The target is a CheW-like domain-containing protein from Dermacoccus, or possibly one domain of it. Its binding site spans a helical stretch and neighboring strands and loops, with exposed nonpolar side chains bordered by acidic ones.

Target sequence: MNTAFAVLPGMTIDELPSGILDATTDYVTGEEAISNALPAGYVGAFTARTNDERDAVVLVGYELMLQPDLIPDIADEAVTAVFAGGSKTWLLIIDAGESSRMLSLDDAQITAEDGEPVEGEPTSVIDGDPEKTLKKAVGDLTGVSLDAVIADKGLLVIVED

Starting minibinder, 63 residues: LREIRRLIEAYRRGDDEEDLERAYELLRRLLREAFNNGDEEEEEEVAELYREFMIAWFRFRRR

Backbone model:
């Protein structure tokens, strides 16, 4: 799968910054958002609830892979999971205010690329499956199931460039 | 692709942030064009640089 998910705890769709992320009135399914059915320049926005009882927005789409500044520019807290399976690249980015952490995964190991360790981050690859490992890590860190987001319906959002 | 790789390597040696920013713009343009054209072969050609770019950019952004 070639896409990215960004979980933004403490945020609602109404709080997405107009002029950067412009919500439309059109719906998109999570299945469409992770596929080529979602055009470049768009993401899907989904509502979720964290394991610490906060509202969250989940942004989904290929455009997140293309704009590494987008999430840190709009949120202080985020867990971003990049699924670049065509390039055998899986990334986990954890933003916690002024600190952040990046892990990269392959089918054998997790590499700490930068930042200080975060409580609850993954330590090993499950079953040689970096996608499964990355989905579990997002669930452990945020309480958000990426599989539930894929099965959900959300809003089509324009990413202003 | 050679230009993107050259810029990333130059950034790593010289710490010139303009090299990384230019690599970012070129890489994004190529990936977006490949996505819009449905050109999986072109996406695969840039894919190995994507990881290297993201790691370099992440370290740059922290500074």
């Amino acid at each position: 799968m070639n896409t990215a998910f960004a979980v933004l705890p403490g945020m609602t769709i109404d709080e997405l910054p107009s002029g950067i992320l412009d919500a439309t009135t059109d719906y998109v399914t999570g299945e469409e958002a992770i596929s080529n059915a979602l055009p470049a320049g768009y993401v899907g926005a989904f509502t979720a609830r964290t394991n610490d009882e906060r509202d969250a927005v989940v942004l989904v789409g290929y455009e997140l892979m293309l704009q590494p500044d987008l999430i840190p520019d709009i949120a202080d807290e985020a867990v971003t999971a990049v699924f670049a399976g065509g390039s055998k690249t899986w990334l986990l980015i954890i933003d916690a205010g002024e600190s952040s952490r990046m892990l990269s995964l392959d089918d054998a190991q997790i590499t700490a690329e930068d930042g200080e360790p975060v409580e609850g981050e993954p330590t090993s690859v499950i079953d040689g499956d970096p996608e499964k490992t990355l989905k579990k890590a997002v669930g452990d860190l945020t309480g958000v199931s990426l599989d539930a987001v894929i099965a959900d319906k959300g809003l089509l959002v324009i990413v202003e460039d | 692709l050679r230009e993107i790789r050259r810029l990333i390597e130059a950034y790593r040696r010289g710490d010139d942030e303009e090299d990384l920013e230019r690599a970012y713009e070129l890489l994004r343009r190529l990936l977006r064009e490949a996505f819009n054209n449905g050109d999986e072969e072109e996406e695969e050609e840039v894919a190995e640089l994507y990881r290297e770019f993201m790691i370099a950019w992440f370290r740059f952004r922290r500074r």

All structures and binding outcomes here are computed predictions, not measurements.

The binder initially docks through its second and third helices. Its Y24, L31, F35 and Y50 lie along the target's Y62 to P68 stretch, M54 and F58 reach the strands, and several arginines pair with target carboxylates.

The first mutant, E43I/A47G/F53D, is expected to make little difference. On the binder's third helix, position 43 gives up a hydrogen bond to target Y62, G47 only grazes target S87, and D53 leaves target P68. New packing against target M65 and M102 may compensate. The starting design remains the running best.

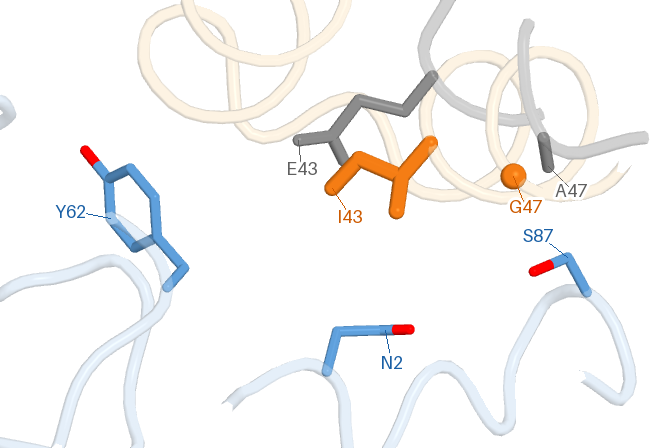
E43I and A47G near target N2, Y62 and S87, with old side chains gray, new ones orange and target residues blue. Each close-up shows one of several predicted models, with close polar atoms joined by dashes; only those that persist from model to model count as bonds in the text.

L30A, in the second helix, leaves predicted stability about the same. Neither side chain makes lasting contact with the target, which probably explains the indifference.

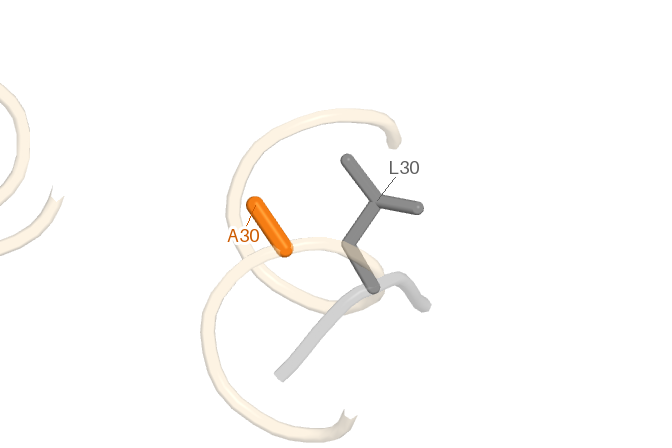
L30A, with no target residue close enough to draw.

R32L is expected neither to help nor to hurt. The arginine packs against target A40 and L66 and pairs with target E63, while leucine only skims the surface. Binder R28 also loses its salt bridge to target D161, so both charge pairs appear dispensable.

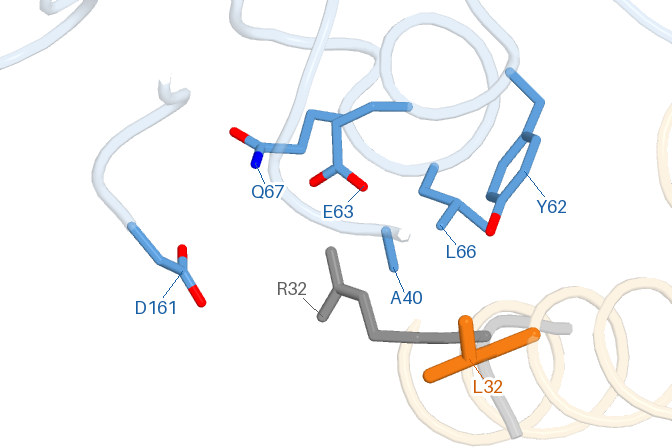
R32L beside target A40, Y62, E63 and L66.

With R61L, the complex is predicted to be about as stable as before. This swap near the binder's C-terminus removes salt bridges to target D69 and D73, and binder W57 stops hydrogen bonding to that same D69. Exposed polar pairs compete with water and may contribute little here.

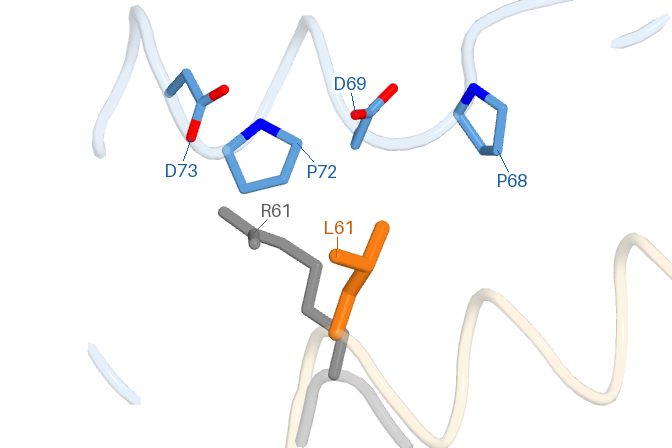
R61L near target D69, P72 and D73.

Y24F/E43V/R62H is predicted to stabilize the complex and becomes the running best. Without the hydroxyl, F24 touches target L66 as well as P68. V43 exchanges the hydrogen bond to target Y62 for packing against target N2. H62 keeps a hydrogen bond to target S100 but drops the salt bridge to target D114. Better nonpolar packing is a plausible cause, though no single swap can take the credit.

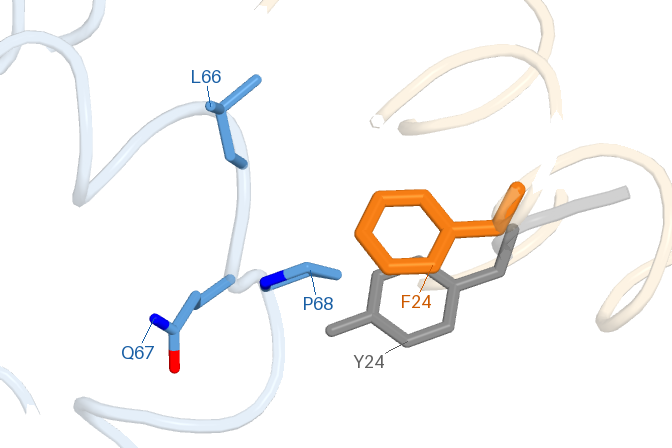
Y24F beside target L66, Q67 and P68.

F35Q is expected to be neutral. The ring touches target N2, Y62 and M65, whereas glutamine retains only Y62. A new hydrogen bond from the backbone of binder L31 to that tyrosine may offset the loss.

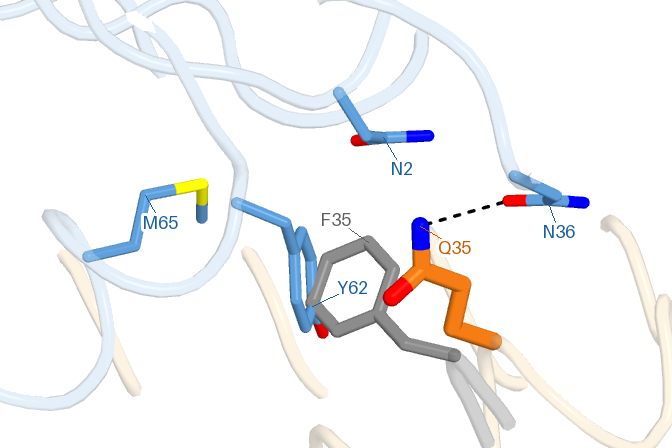
F35Q among target N2, N36, Y62 and M65.

The mutant R28L/E44Q/R51N is expected to hurt. Positions 28 and 51 lose salt bridges to target D161 and E113, respectively, while Q44 still rests against target G86. Binder I55 and R59 also lose contacts with target E113, and F58 parts from target I93. Since the D161 pair seemed dispensable earlier, loosening around E113 is the likelier cause, but the swaps are not tested separately.

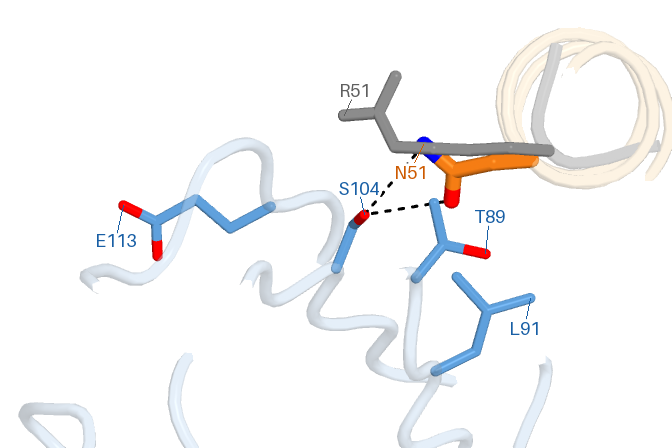
R51N near target T89, S104 and E113.

R32L/A47L is expected to help, and both swaps are carried forward. L32 again gives up the salt bridge to target E63. On the third helix, A47 scarcely reaches the target, but leucine extends to target A84 and S87. Because R32L alone changed little earlier, the gain probably comes from L47 filling unused space.

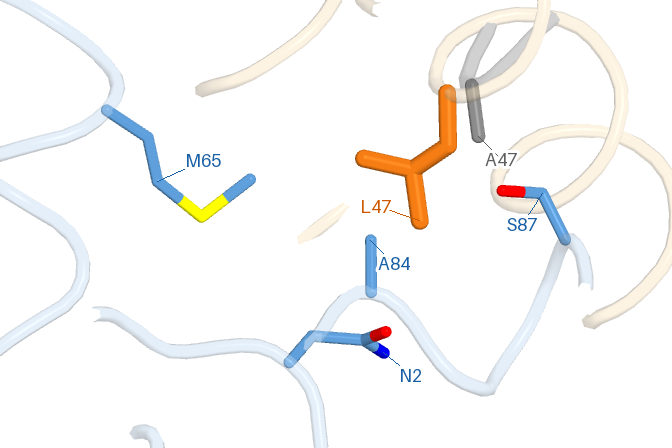
A47L among target N2, M65, A84 and S87.

Tried on this new running best, R61L again has no appreciable predicted effect. Here the arginine pairs with target D95 and lies against target P72. Leucine loses the pair and only brushes the proline, and binder W57 again loses its hydrogen bond to target D69.

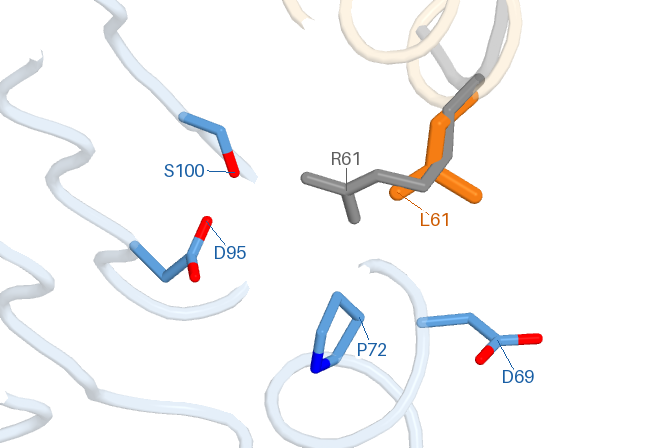
R61L near target D69, P72 and D95.

Little change is expected from V43Q. Both side chains make only glancing contact with target N2, suggesting an edge position where polarity hardly matters.

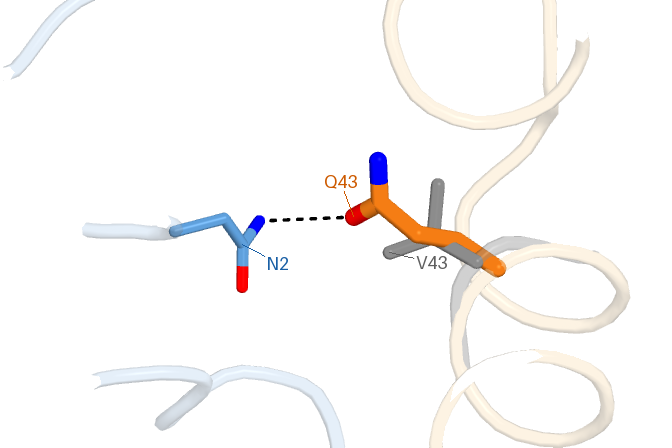
V43Q beside target N2.

E44I/F58H/R61H is predicted neither to stabilize nor to destabilize the complex. I44 settles against target S87. H58 loses target I93 but keeps the ring's other neighbors and hydrogen bonds to target S100 and D114. Meanwhile, H61 disengages and binder H62 loses its hydrogen bond, so gains and losses may cancel.

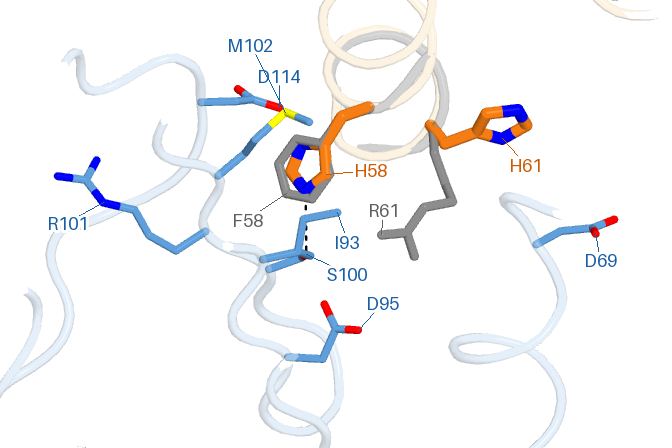
F58H and R61H near target I93, D95, S100, M102 and D114.

R28I/L47Q is predicted to destabilize the complex severely. In the running best, R28 hydrogen bonds to the backbone of target L66, and L47 covers target A84 and S87. The mutant cannot be placed reliably on the target, so its contacts offer no explanation. Losing either interaction could contribute.

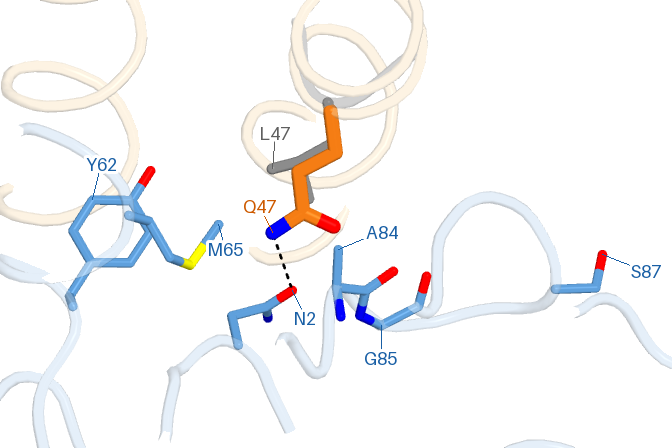
L47Q with target N2, M65, A84 and S87.

The single swap F53Y is expected to help and joins the running best. Both rings lie against target P68, and the added hydroxyl shows no hydrogen bond to the target. Binder I55 gains contact with target M102, hinting at a small shift of the helix, but the contacts do not fully explain the gain.

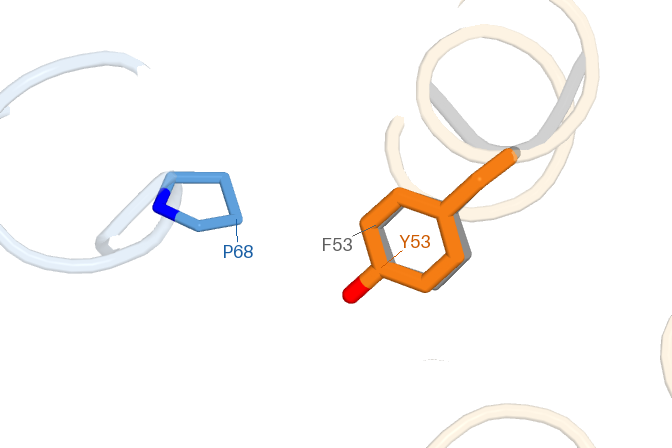
F53Y beside target P68.

For R29D/L32R, the prediction is essentially unchanged. Position 29 stays clear of the target, and R32 restores the salt bridge to target E63. This near reversal supports the idea that position 32 accepts either residue. The running best keeps L32.

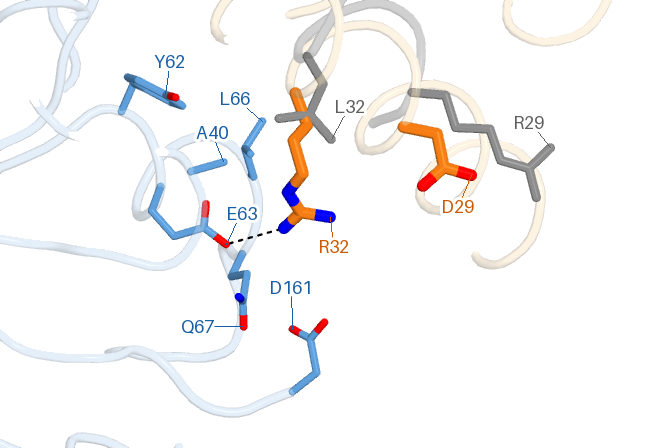
L32R and R29D with target A40, E63 and L66.

L47Q/Y53S is expected to hurt badly. Q47 hydrogen bonds to target N2 and the backbone of target S87, but leaves target A84. S53 no longer reaches target P68, and binder F24 and F35 lose some packing. Two strongly unfavorable mutants now share L47Q, whereas an earlier one tolerated losing the ring at 53. This suggests, without isolating the swap, that glutamine's hydrogen bonds cannot replace leucine's nonpolar contact.

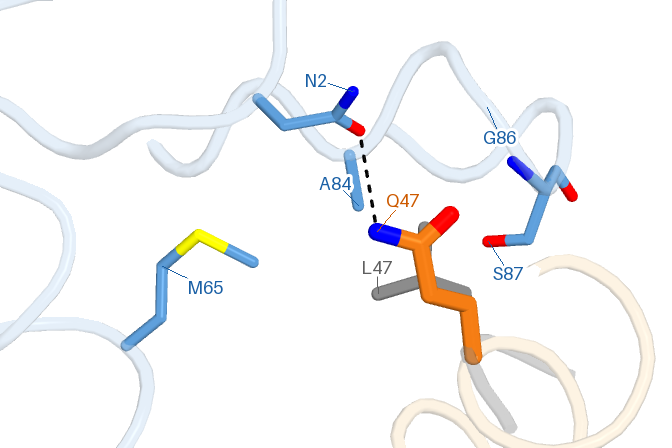
L47Q among target N2, A84, G86 and S87.

L47F leaves the complex about equally stable in the prediction, so leucine stays. The ring keeps target A84 and S87 and adds target N2 and M65. This spot seems to suit a sizable hydrophobic group, with no further reward for extra bulk.

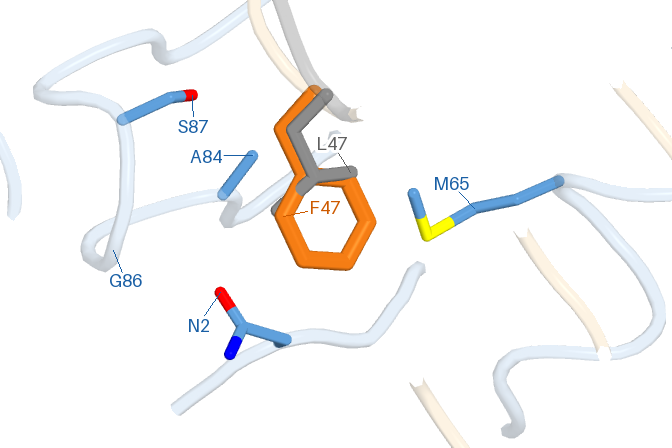
L47F among target N2, M65, A84 and S87.

L31R/Y50H is predicted to destabilize the complex greatly. Beforehand, L31 sits against target L66, while Y50 both touches target M65 and hydrogen bonds to its backbone. No dependable binding arrangement emerges for the mutant. A charge beside the target's leucine, a ring too short to reach the backbone, or both could be responsible.

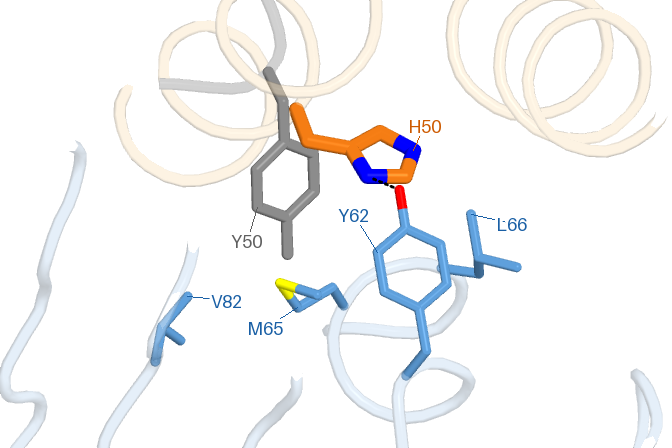
Y50H near target Y62, M65, L66 and V82.

F24L is predicted to stabilize the complex and is kept. Leucine touches target L66 and P68 just as the ring does. Elsewhere, binder L32 gains target A40 and Y62, F35 trades target M65 for N36, and I55 leaves target M102. The smaller side chain may let the second helix seat better, though its own contacts do not explain the result.

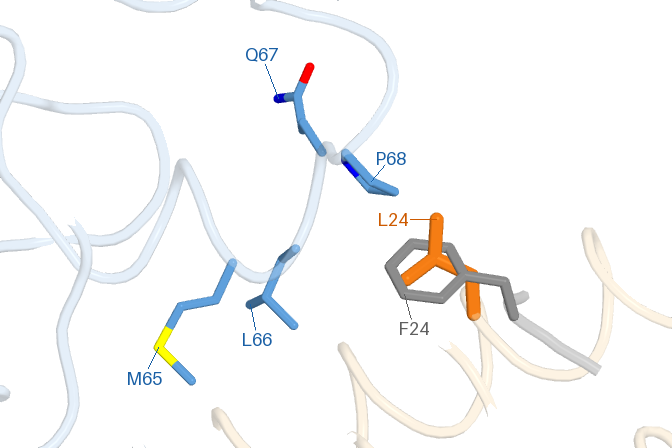
F24L beside target L66, Q67 and P68.

This mutant is the best design overall and is predicted to bind far better than the start. It carries Y24L/R32L/E43V/A47L/F53Y/R62H.

Final sequence: LREIRRLIEAYRRGDDEEDLERALELLRRLLLEAFNNGDEEEVEEVLELYREYMIAWFRFRHR

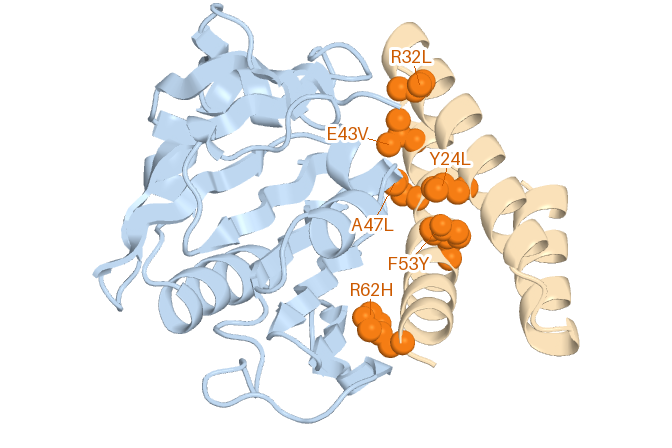
The final complex, with the target pale blue, the binder pale orange and side chains that differ from the start as orange spheres.

For this target, the predictions favor a binder that covers the nonpolar patch at target M65, L66 and P68 and reaches over to A84. On the binder, that means leucine over phenylalanine at 24, leucine or phenylalanine at 47, and tyrosine over phenylalanine at 53. They also favor keeping L31, Y50 with its hydrogen bond to the target backbone, and R51 opposite target E113, although that evidence comes from combined swaps. Binder M54, W57 and R59 line the interface but are untested, and position 58 rests a ring on the target's strands.

Binder positions 30, 32, 35, 43 and 61 appear tolerant, and salt bridges from 32 or 61 bring little predicted benefit. The predictions argue against glutamine at 47, against replacing L31 and Y50 together with arginine and histidine, and against removing the arginines at 28 and 51 at once.